Scientist: How does a small helical protein grip a surface that mixes greasy side chains, charges and exposed loop backbone? That is the problem at this site on a bacterial ubiquinone biosynthesis O-methyltransferase.

The target is: MATPSQFDNDTFELARDHLNAFITKTAERLAEGGGKMLEVGPQDRSMVRDRFANFAIDTFDIVDKYRPTFVGDITKHNDFIADNAYDCVACLEVLEHTLNPFEAVKELRRILKDGGHLLVSAPLNWRIHGPIPDCWRFTEHGWTALLRDFDIVEIDILETPGRELFPIKYNVLARCNKQKNLRDDELAFRYI

The starting minibinder, of 63 residues, is: MTDVSFTIYLEEVENELAYTKGEGLSPEEIAEAIEVLENASPKMMAKYGDQIEESIAELKALQ

Backbone model:
Amino acid sequence: MATPSQFDNDTFELARDHLNAFITKTAERLAEGGGKMLEVGPQDRSMVRDRFANFAIDTFDIVDKYRPTFVGDITKHNDFIADNAYDCVACLEVLEHTLNPFEAVKELRRILKDGGHLLVSAPLNWRIHGPIPDCWRFTEHGWTALLRDFDIVEIDILETPGRELFPIKYNVLARCNKQKNLRDDELAFRYI
Amino acid sequence: MTDVSFTIYLEEVENELAYTKGEGLSPEEIAEAIEVLENASPKMMAKYGDQIEESIAELKALQ
Repeated sequence: MATPSQFDNDTFELARDHLNAFITKTAERLAEGGGKMLEVGPQDRSMVRDRFANFAIDTFDIVDKYRPTFVGDITKHNDFIADNAYDCVACLEVLEHTLNPFEAVKELRRILKDGGHLLVSAPLNWRIHGPIPDCWRFTEHGWTALLRDFDIVEIDILETPGRELFPIKYNVLARCNKQKNLRDDELAFRYI
Repeated sequence: MTDVSFTIYLEEVENELAYTKGEGLSPEEIAEAIEVLENASPKMMAKYGDQIEESIAELKALQ
């Protein structure tokens, strides 16, 4: 494992603060609702749990070390979670570590209720990091493709200081739409 | 190493131990990680001491 650079140190702090702000803002936006929430990959972190107090929160991880409610693989169909089980799902800093992020998003959509909310995040301008594998870096267009069957509510962009068109990270709030089934030729992309 | 760099390094070590049981680490990387963690600053020991000690113990068990 390489020693972090000064750029890595600076972006780590920016990204942490940016993600915390996104979680806080989103929790406030959803404060009038409630129900069941799933947090994928929280490990021992409490940021989501502390702010989404209006939800009953289950946890999900591929390992049992952090004693999640469920042990499973978000890229698979997990039989122990019913269709349409959750009003909200958070999947923060997970998709880049999967071997198939499209299959992960399919499972996230399956377990969400129609109109339910998805919080996702992943890096772009970021060092390769553990846990290995670290497979993916997503542009804004990558989020459009991954989330084609969601209504994207907000894309919260952390810009790299002094460098356009190469953001550090994206945080995305989306709403599950069970009526949506976009073909490739129906996707709309914008030059950013 | 700065405290921010140490924090990033510790998190990466913890993730490899938790998710891969350290199988992606070479003997040289294991030895290096032990040395880095054993040289944690007093401030890092105060903040993360239990995590550091647990990670060192797990790394030594892989040697």

Colleague: Every structure and binding effect here is computed, not measured. The binder's first helix runs from the target's N-terminal region to its loops around Q43, V63 and P131. Each design is compared with the incumbent, the best so far.

Scientist: In the model, does V4Y/E16M tighten or loosen the complex?

Colleague: It loosens it greatly, leaving no reliable pose. In the incumbent, V4 rests against target N9 and E13, while E16 lies on target P131 and I132 and hydrogen-bonds to the I132 backbone. Tyrosine may be too bulky, and methionine cannot keep that bond, but the pair doesn't separate those explanations.

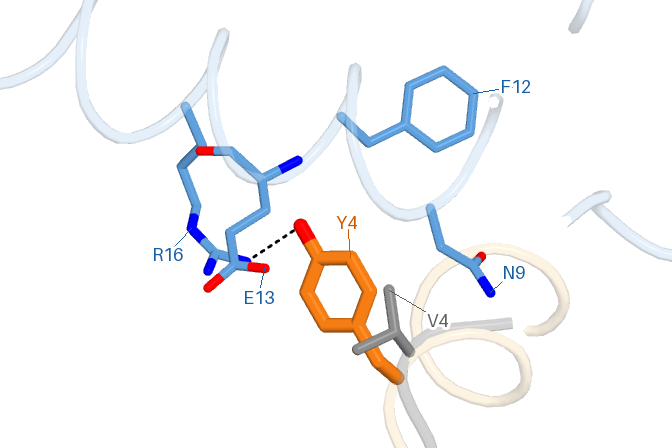
V4Y near target N9, F12 and E13, with the old side chain gray, the new one orange and target residues blue. Throughout, dashed lines are the polar contacts of just the one model drawn; only those that persist from model to model count as bonds in the text.

Scientist: Is E16D/Y19L predicted to bind less well than the incumbent?

Colleague: Yes, far less well, with no dependable placement. Y19 hydrogen-bonds to target Q43 and D61 and nestles against I62, V63 and P131. Leucine lacks both ring and hydroxyl, and the shorter aspartate may not reach the target's backbone.

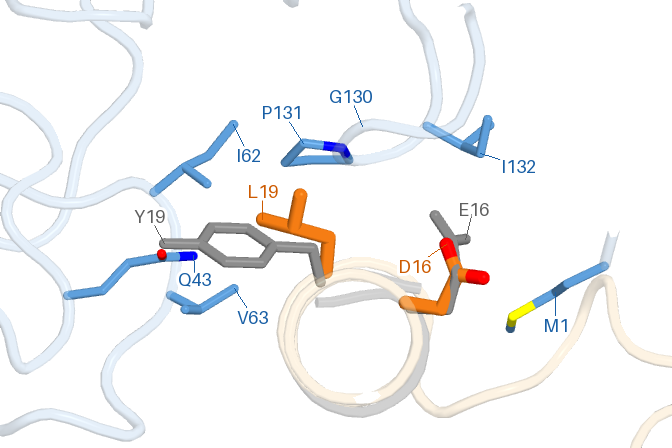
E16D/Y19L near target Q43, V63, P131 and I132.

Scientist: I only have budget for predicted improvements. Does S5T/Q51N qualify?

Colleague: It doesn't; modelled binding is about flat. Threonine retains serine's hydroxyl, its hydrogen bond to target N9 and its contact with P4. In the third helix, Q51 has no lasting contact, and asparagine only grazes target D44. Binder T20 now meets target I132 and binder E54 pairs with target K65, without net benefit.

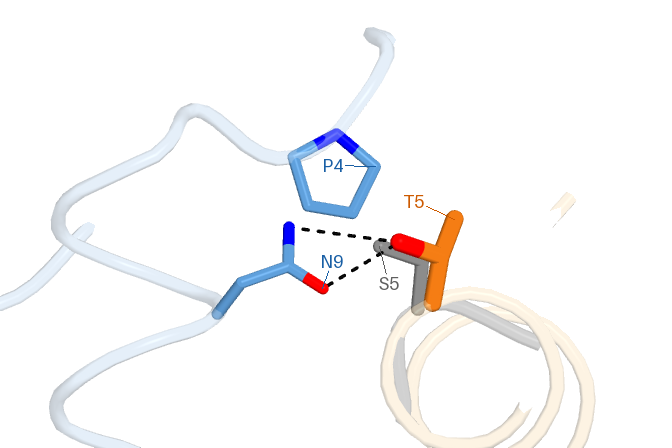
S5T beside target P4 and N9.

Scientist: Rate E12D/K47E: helps, hurts, or neutral?

Colleague: It hurts badly in the prediction, and the pose becomes uncertain. Binder E12 forms a salt bridge with target R127; aspartate keeps the charge but shortens the reach. K47 has no steady partner, though reversing its charge could still matter.

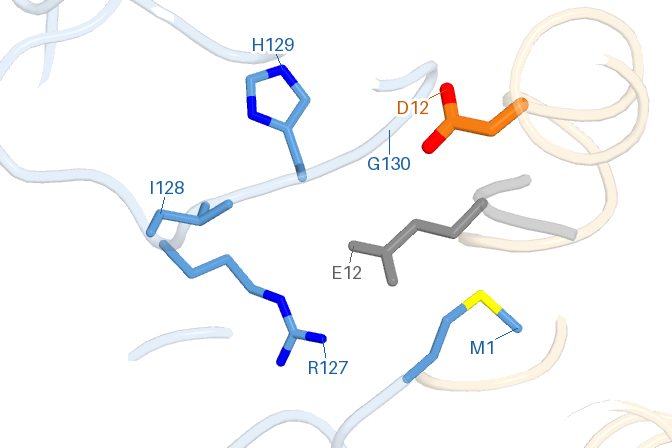
E12D near target M1 and R127, overlaid on the earlier pose.

Scientist: Does E12H/A18G tighten or loosen the modelled complex?

Colleague: It loosens it sharply, beyond any trustworthy pose. Histidine puts a mostly neutral ring where glutamate meets target R127. A18 only brushes target V63, K65 and Y66, but glycine could destabilize the binding helix itself.

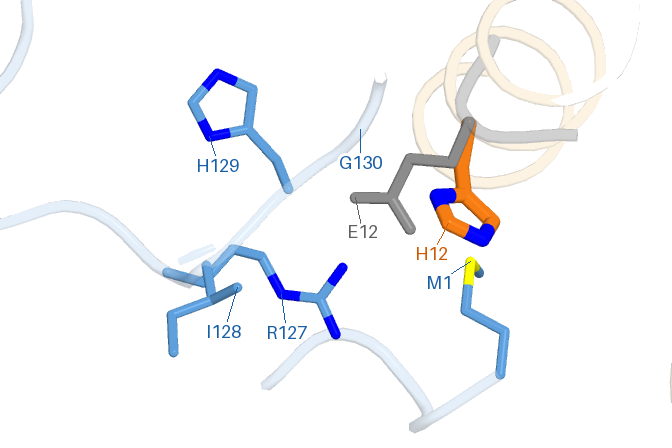
E12H near target M1, R127 and H129.

Scientist: Should we expect E11K/E12L to bind less well?

Colleague: Yes, much less well; it finds no convincing position. E11 skims target F12 and R45, and lysine might be repelled by that arginine. Leucine also replaces the binder's partner for R127 with a branched hydrocarbon.

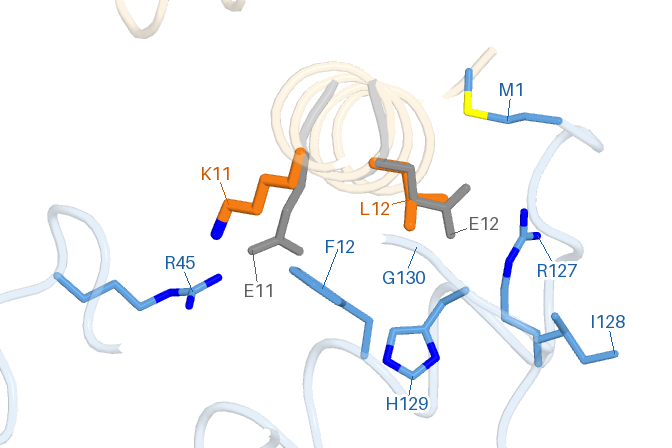
E11K/E12L near target F12, R45 and R127, overlaid on the earlier pose.

Scientist: Does E11F/V13M earn a place in my budget?

Colleague: It doesn't; predicted binding drops steeply. V13 sits against target M1, and E11 lies at the edge of F12. Larger hydrophobic groups might seem suitable for both, but with no reliable pose, the contacts don't explain the loss.

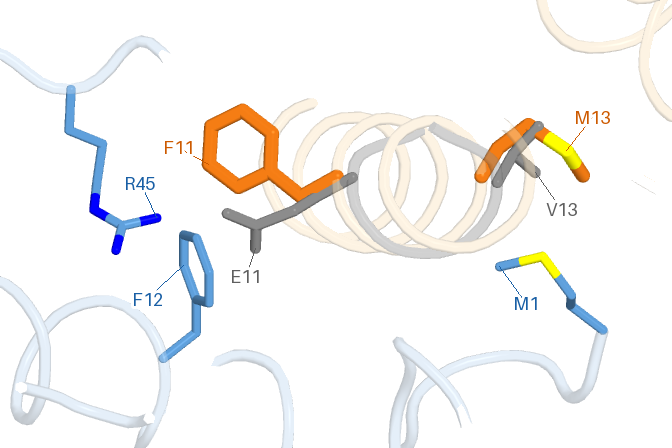
E11F/V13M near target M1, F12 and R45.

Scientist: How do the predictions rate E12D/N15D?

Colleague: It hurts severely, and the placement is unresolved. Besides shortening binder E12 again, it alters N15, which hydrogen-bonds to target Q43 and lies against G130 and P131. Aspartate has a similar shape, but cannot donate a hydrogen bond and may put charge in a sheltered spot.

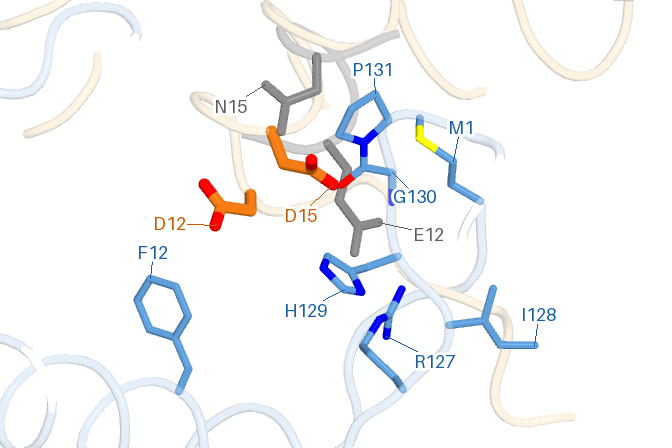
E12D/N15D near target R127, G130 and P131, overlaid on the earlier pose.

Scientist: Is the computed complex tighter or looser with I8G/A18L?

Colleague: Far looser, with no credible pose. Glycine removes the side chain with which binder I8 covers target P4 and F12. Leucine may also crowd target V63, K65 and Y66, where alanine just makes contact.

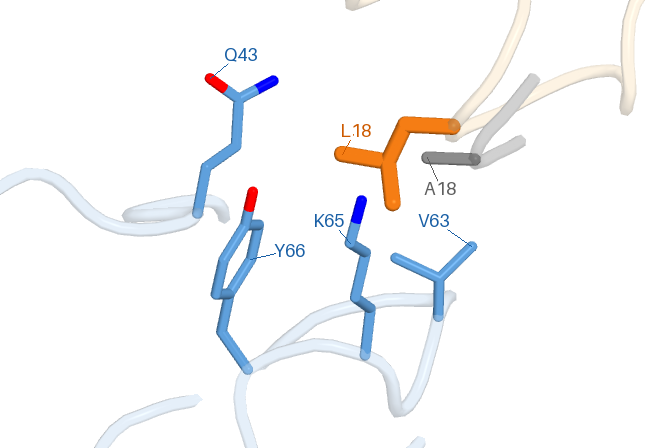
A18L facing target V63, K65 and Y66.

Scientist: Does Y19D/E58F bind less well in the model?

Colleague: Yes, by a wide margin, and its position is unclear. Aspartate gives up the tyrosine's broad packing and could bring negative charge toward target D61. Phenylalanine cannot keep the salt bridge from E58, in the third helix, to target K65.

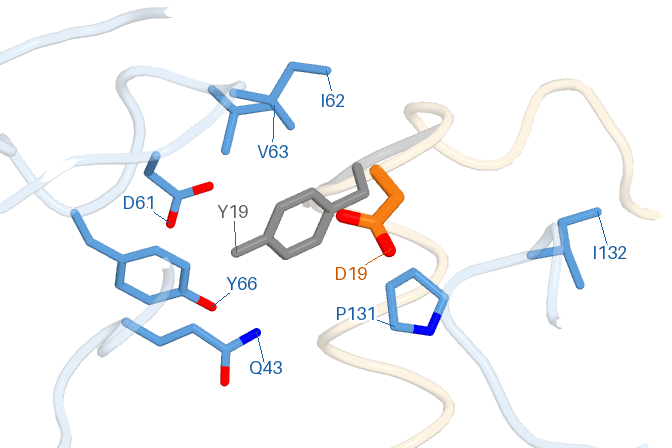
Y19D near target Q43, D61 and V63, overlaid on the earlier pose.

Scientist: Does Y19R/E32A qualify as a predicted improvement?

Colleague: It doesn't; modelled binding falls heavily, with no settled pose. Arginine could in principle pair with target D61, but may fit poorly where the flat ring sits. E32, in the second helix, only grazes target M1, so I suspect the lost tyrosine. The starting design remains the incumbent.

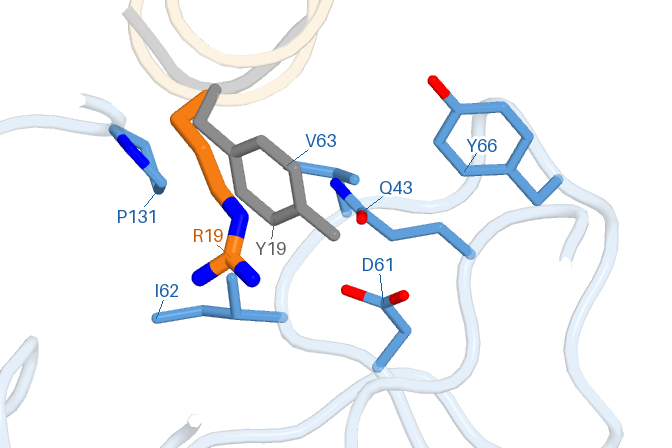
Y19R near target Q43, D61, V63 and P131.

Scientist: Rate T20N/Q51K for me.

Colleague: It helps predicted binding and becomes the incumbent. T20 hardly reaches target I132, whereas asparagine hydrogen-bonds to its backbone. Lysine at 51 forms a salt bridge with target D44, where glutamine has no steady partner. Elsewhere, binder E54 pairs with target K65 and binder I8 meets target D8, while V4 leaves target E13. Both edits plausibly contribute, but neither is tested alone.

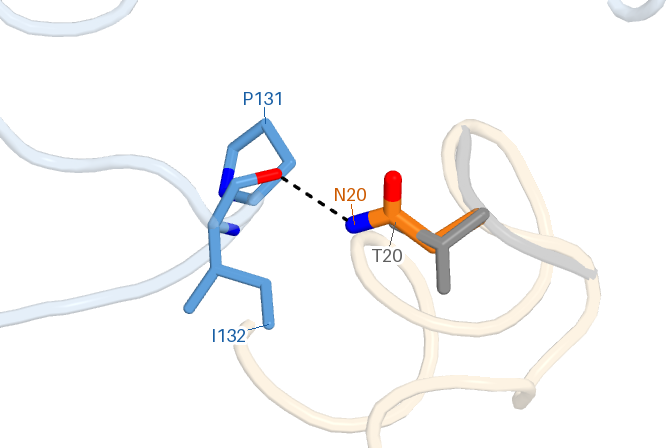
T20N beside target P131 and I132.

Scientist: On that background, does E11Y/E16M tighten or loosen the complex?

Colleague: Neither; the modelled complex is about as good, so the incumbent stays. Tyrosine trades the salt bridge E11 now makes with target R16 for packing on F12. Methionine keeps contact with target I132 but loses the backbone bond and P131. Binder E14 gains a hydrogen bond to target Y66 but approaches the like-charged D44, and Y19 loses its bond to Q43. Since E16M is tolerated here, V4Y looks the likelier cause of the first design's loss, though the backgrounds differ.

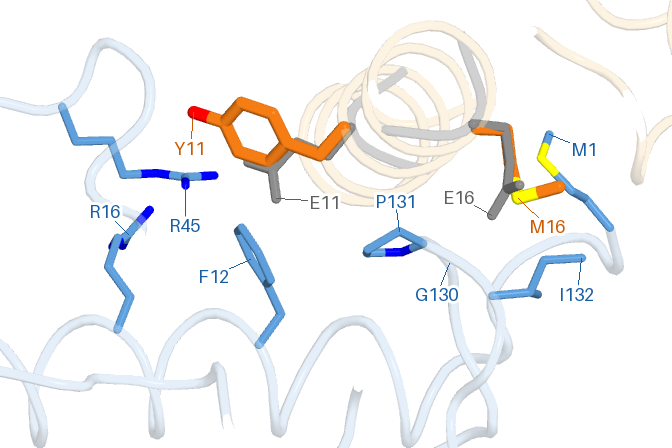
E11Y/E16M near target F12, R16, P131 and I132.

Scientist: Is Y9K/E12R expected to bind less well than the incumbent?

Colleague: No, it is predicted to bind better, and both edits are kept. Both positions lie against target M1 before and after, presumably now through the long hydrocarbon stems of lysine and arginine. The salt bridge to target R127 disappears, so it is not essential. Binder I8 now packs against R127, and the backbone hydrogen bond to M1 passes from binder E29 to E32. Perhaps position 12 needs a long, flexible, polar side chain, which aspartate, histidine and leucine lack, though each comes with another edit.

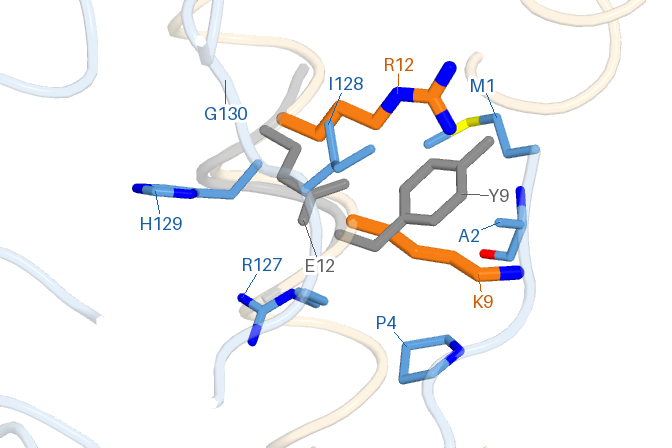
Y9K/E12R near target M1, P4 and R127.

Scientist: Does S5F/N15L make the budget?

Colleague: It doesn't; predicted binding goes far down, with no reliable pose. S5 hydrogen-bonds to target N9, and N15 to target Q43 and the G130 backbone. Neither replacement side chain can make those bonds, so polar groups on the target may be left unsatisfied.

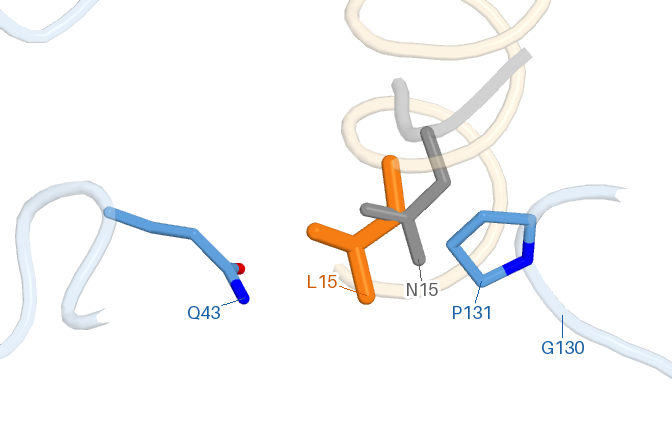
N15L near target Q43, G130 and P131.

Scientist: Which design is best overall?

Colleague: The one carrying Y9K/E12R/T20N/Q51K. It is predicted to bind far better than the start, with a confidently modelled interface.

Its sequence is: MTDVSFTIKLERVENELAYNKGEGLSPEEIAEAIEVLENASPKMMAKYGDKIEESIAELKALQ

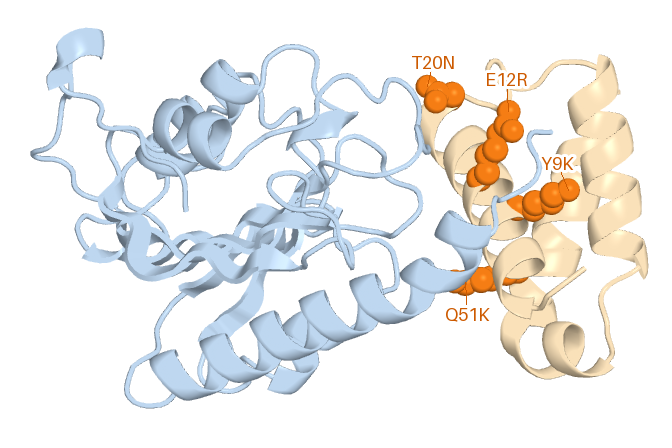
The final complex, with the target pale blue, the binder pale orange and side chains that differ from the start as orange spheres.

Scientist: So what does this target want from a binder?

Colleague: The predictions favor a first helix that combines close packing with well-placed hydrogen bonds. Keep compact hydrophobic groups at binder positions 4 and 8 against target F12, and a small hydroxyl side chain at 5 for target N9. Cover target M1 with V13 and long side chains at 9 and 12. Along the target's loops, they favor asparagine at 15 for Q43 and G130, alanine at 18, tyrosine at 19 for Q43, D61 and the neighboring hydrophobic residues, and asparagine at 20 for the I132 backbone. The third helix adds complementary charges: K51 for target D44, and E54 and E58 for target K65.

Positions 11 and 16 allow some variation. Avoid glycine in the binding helix, bulk at 4, 5 or 18, short or branched side chains at 12, and replacing N15 or Y19. Those cautions come from paired edits, so each is an inference about its position.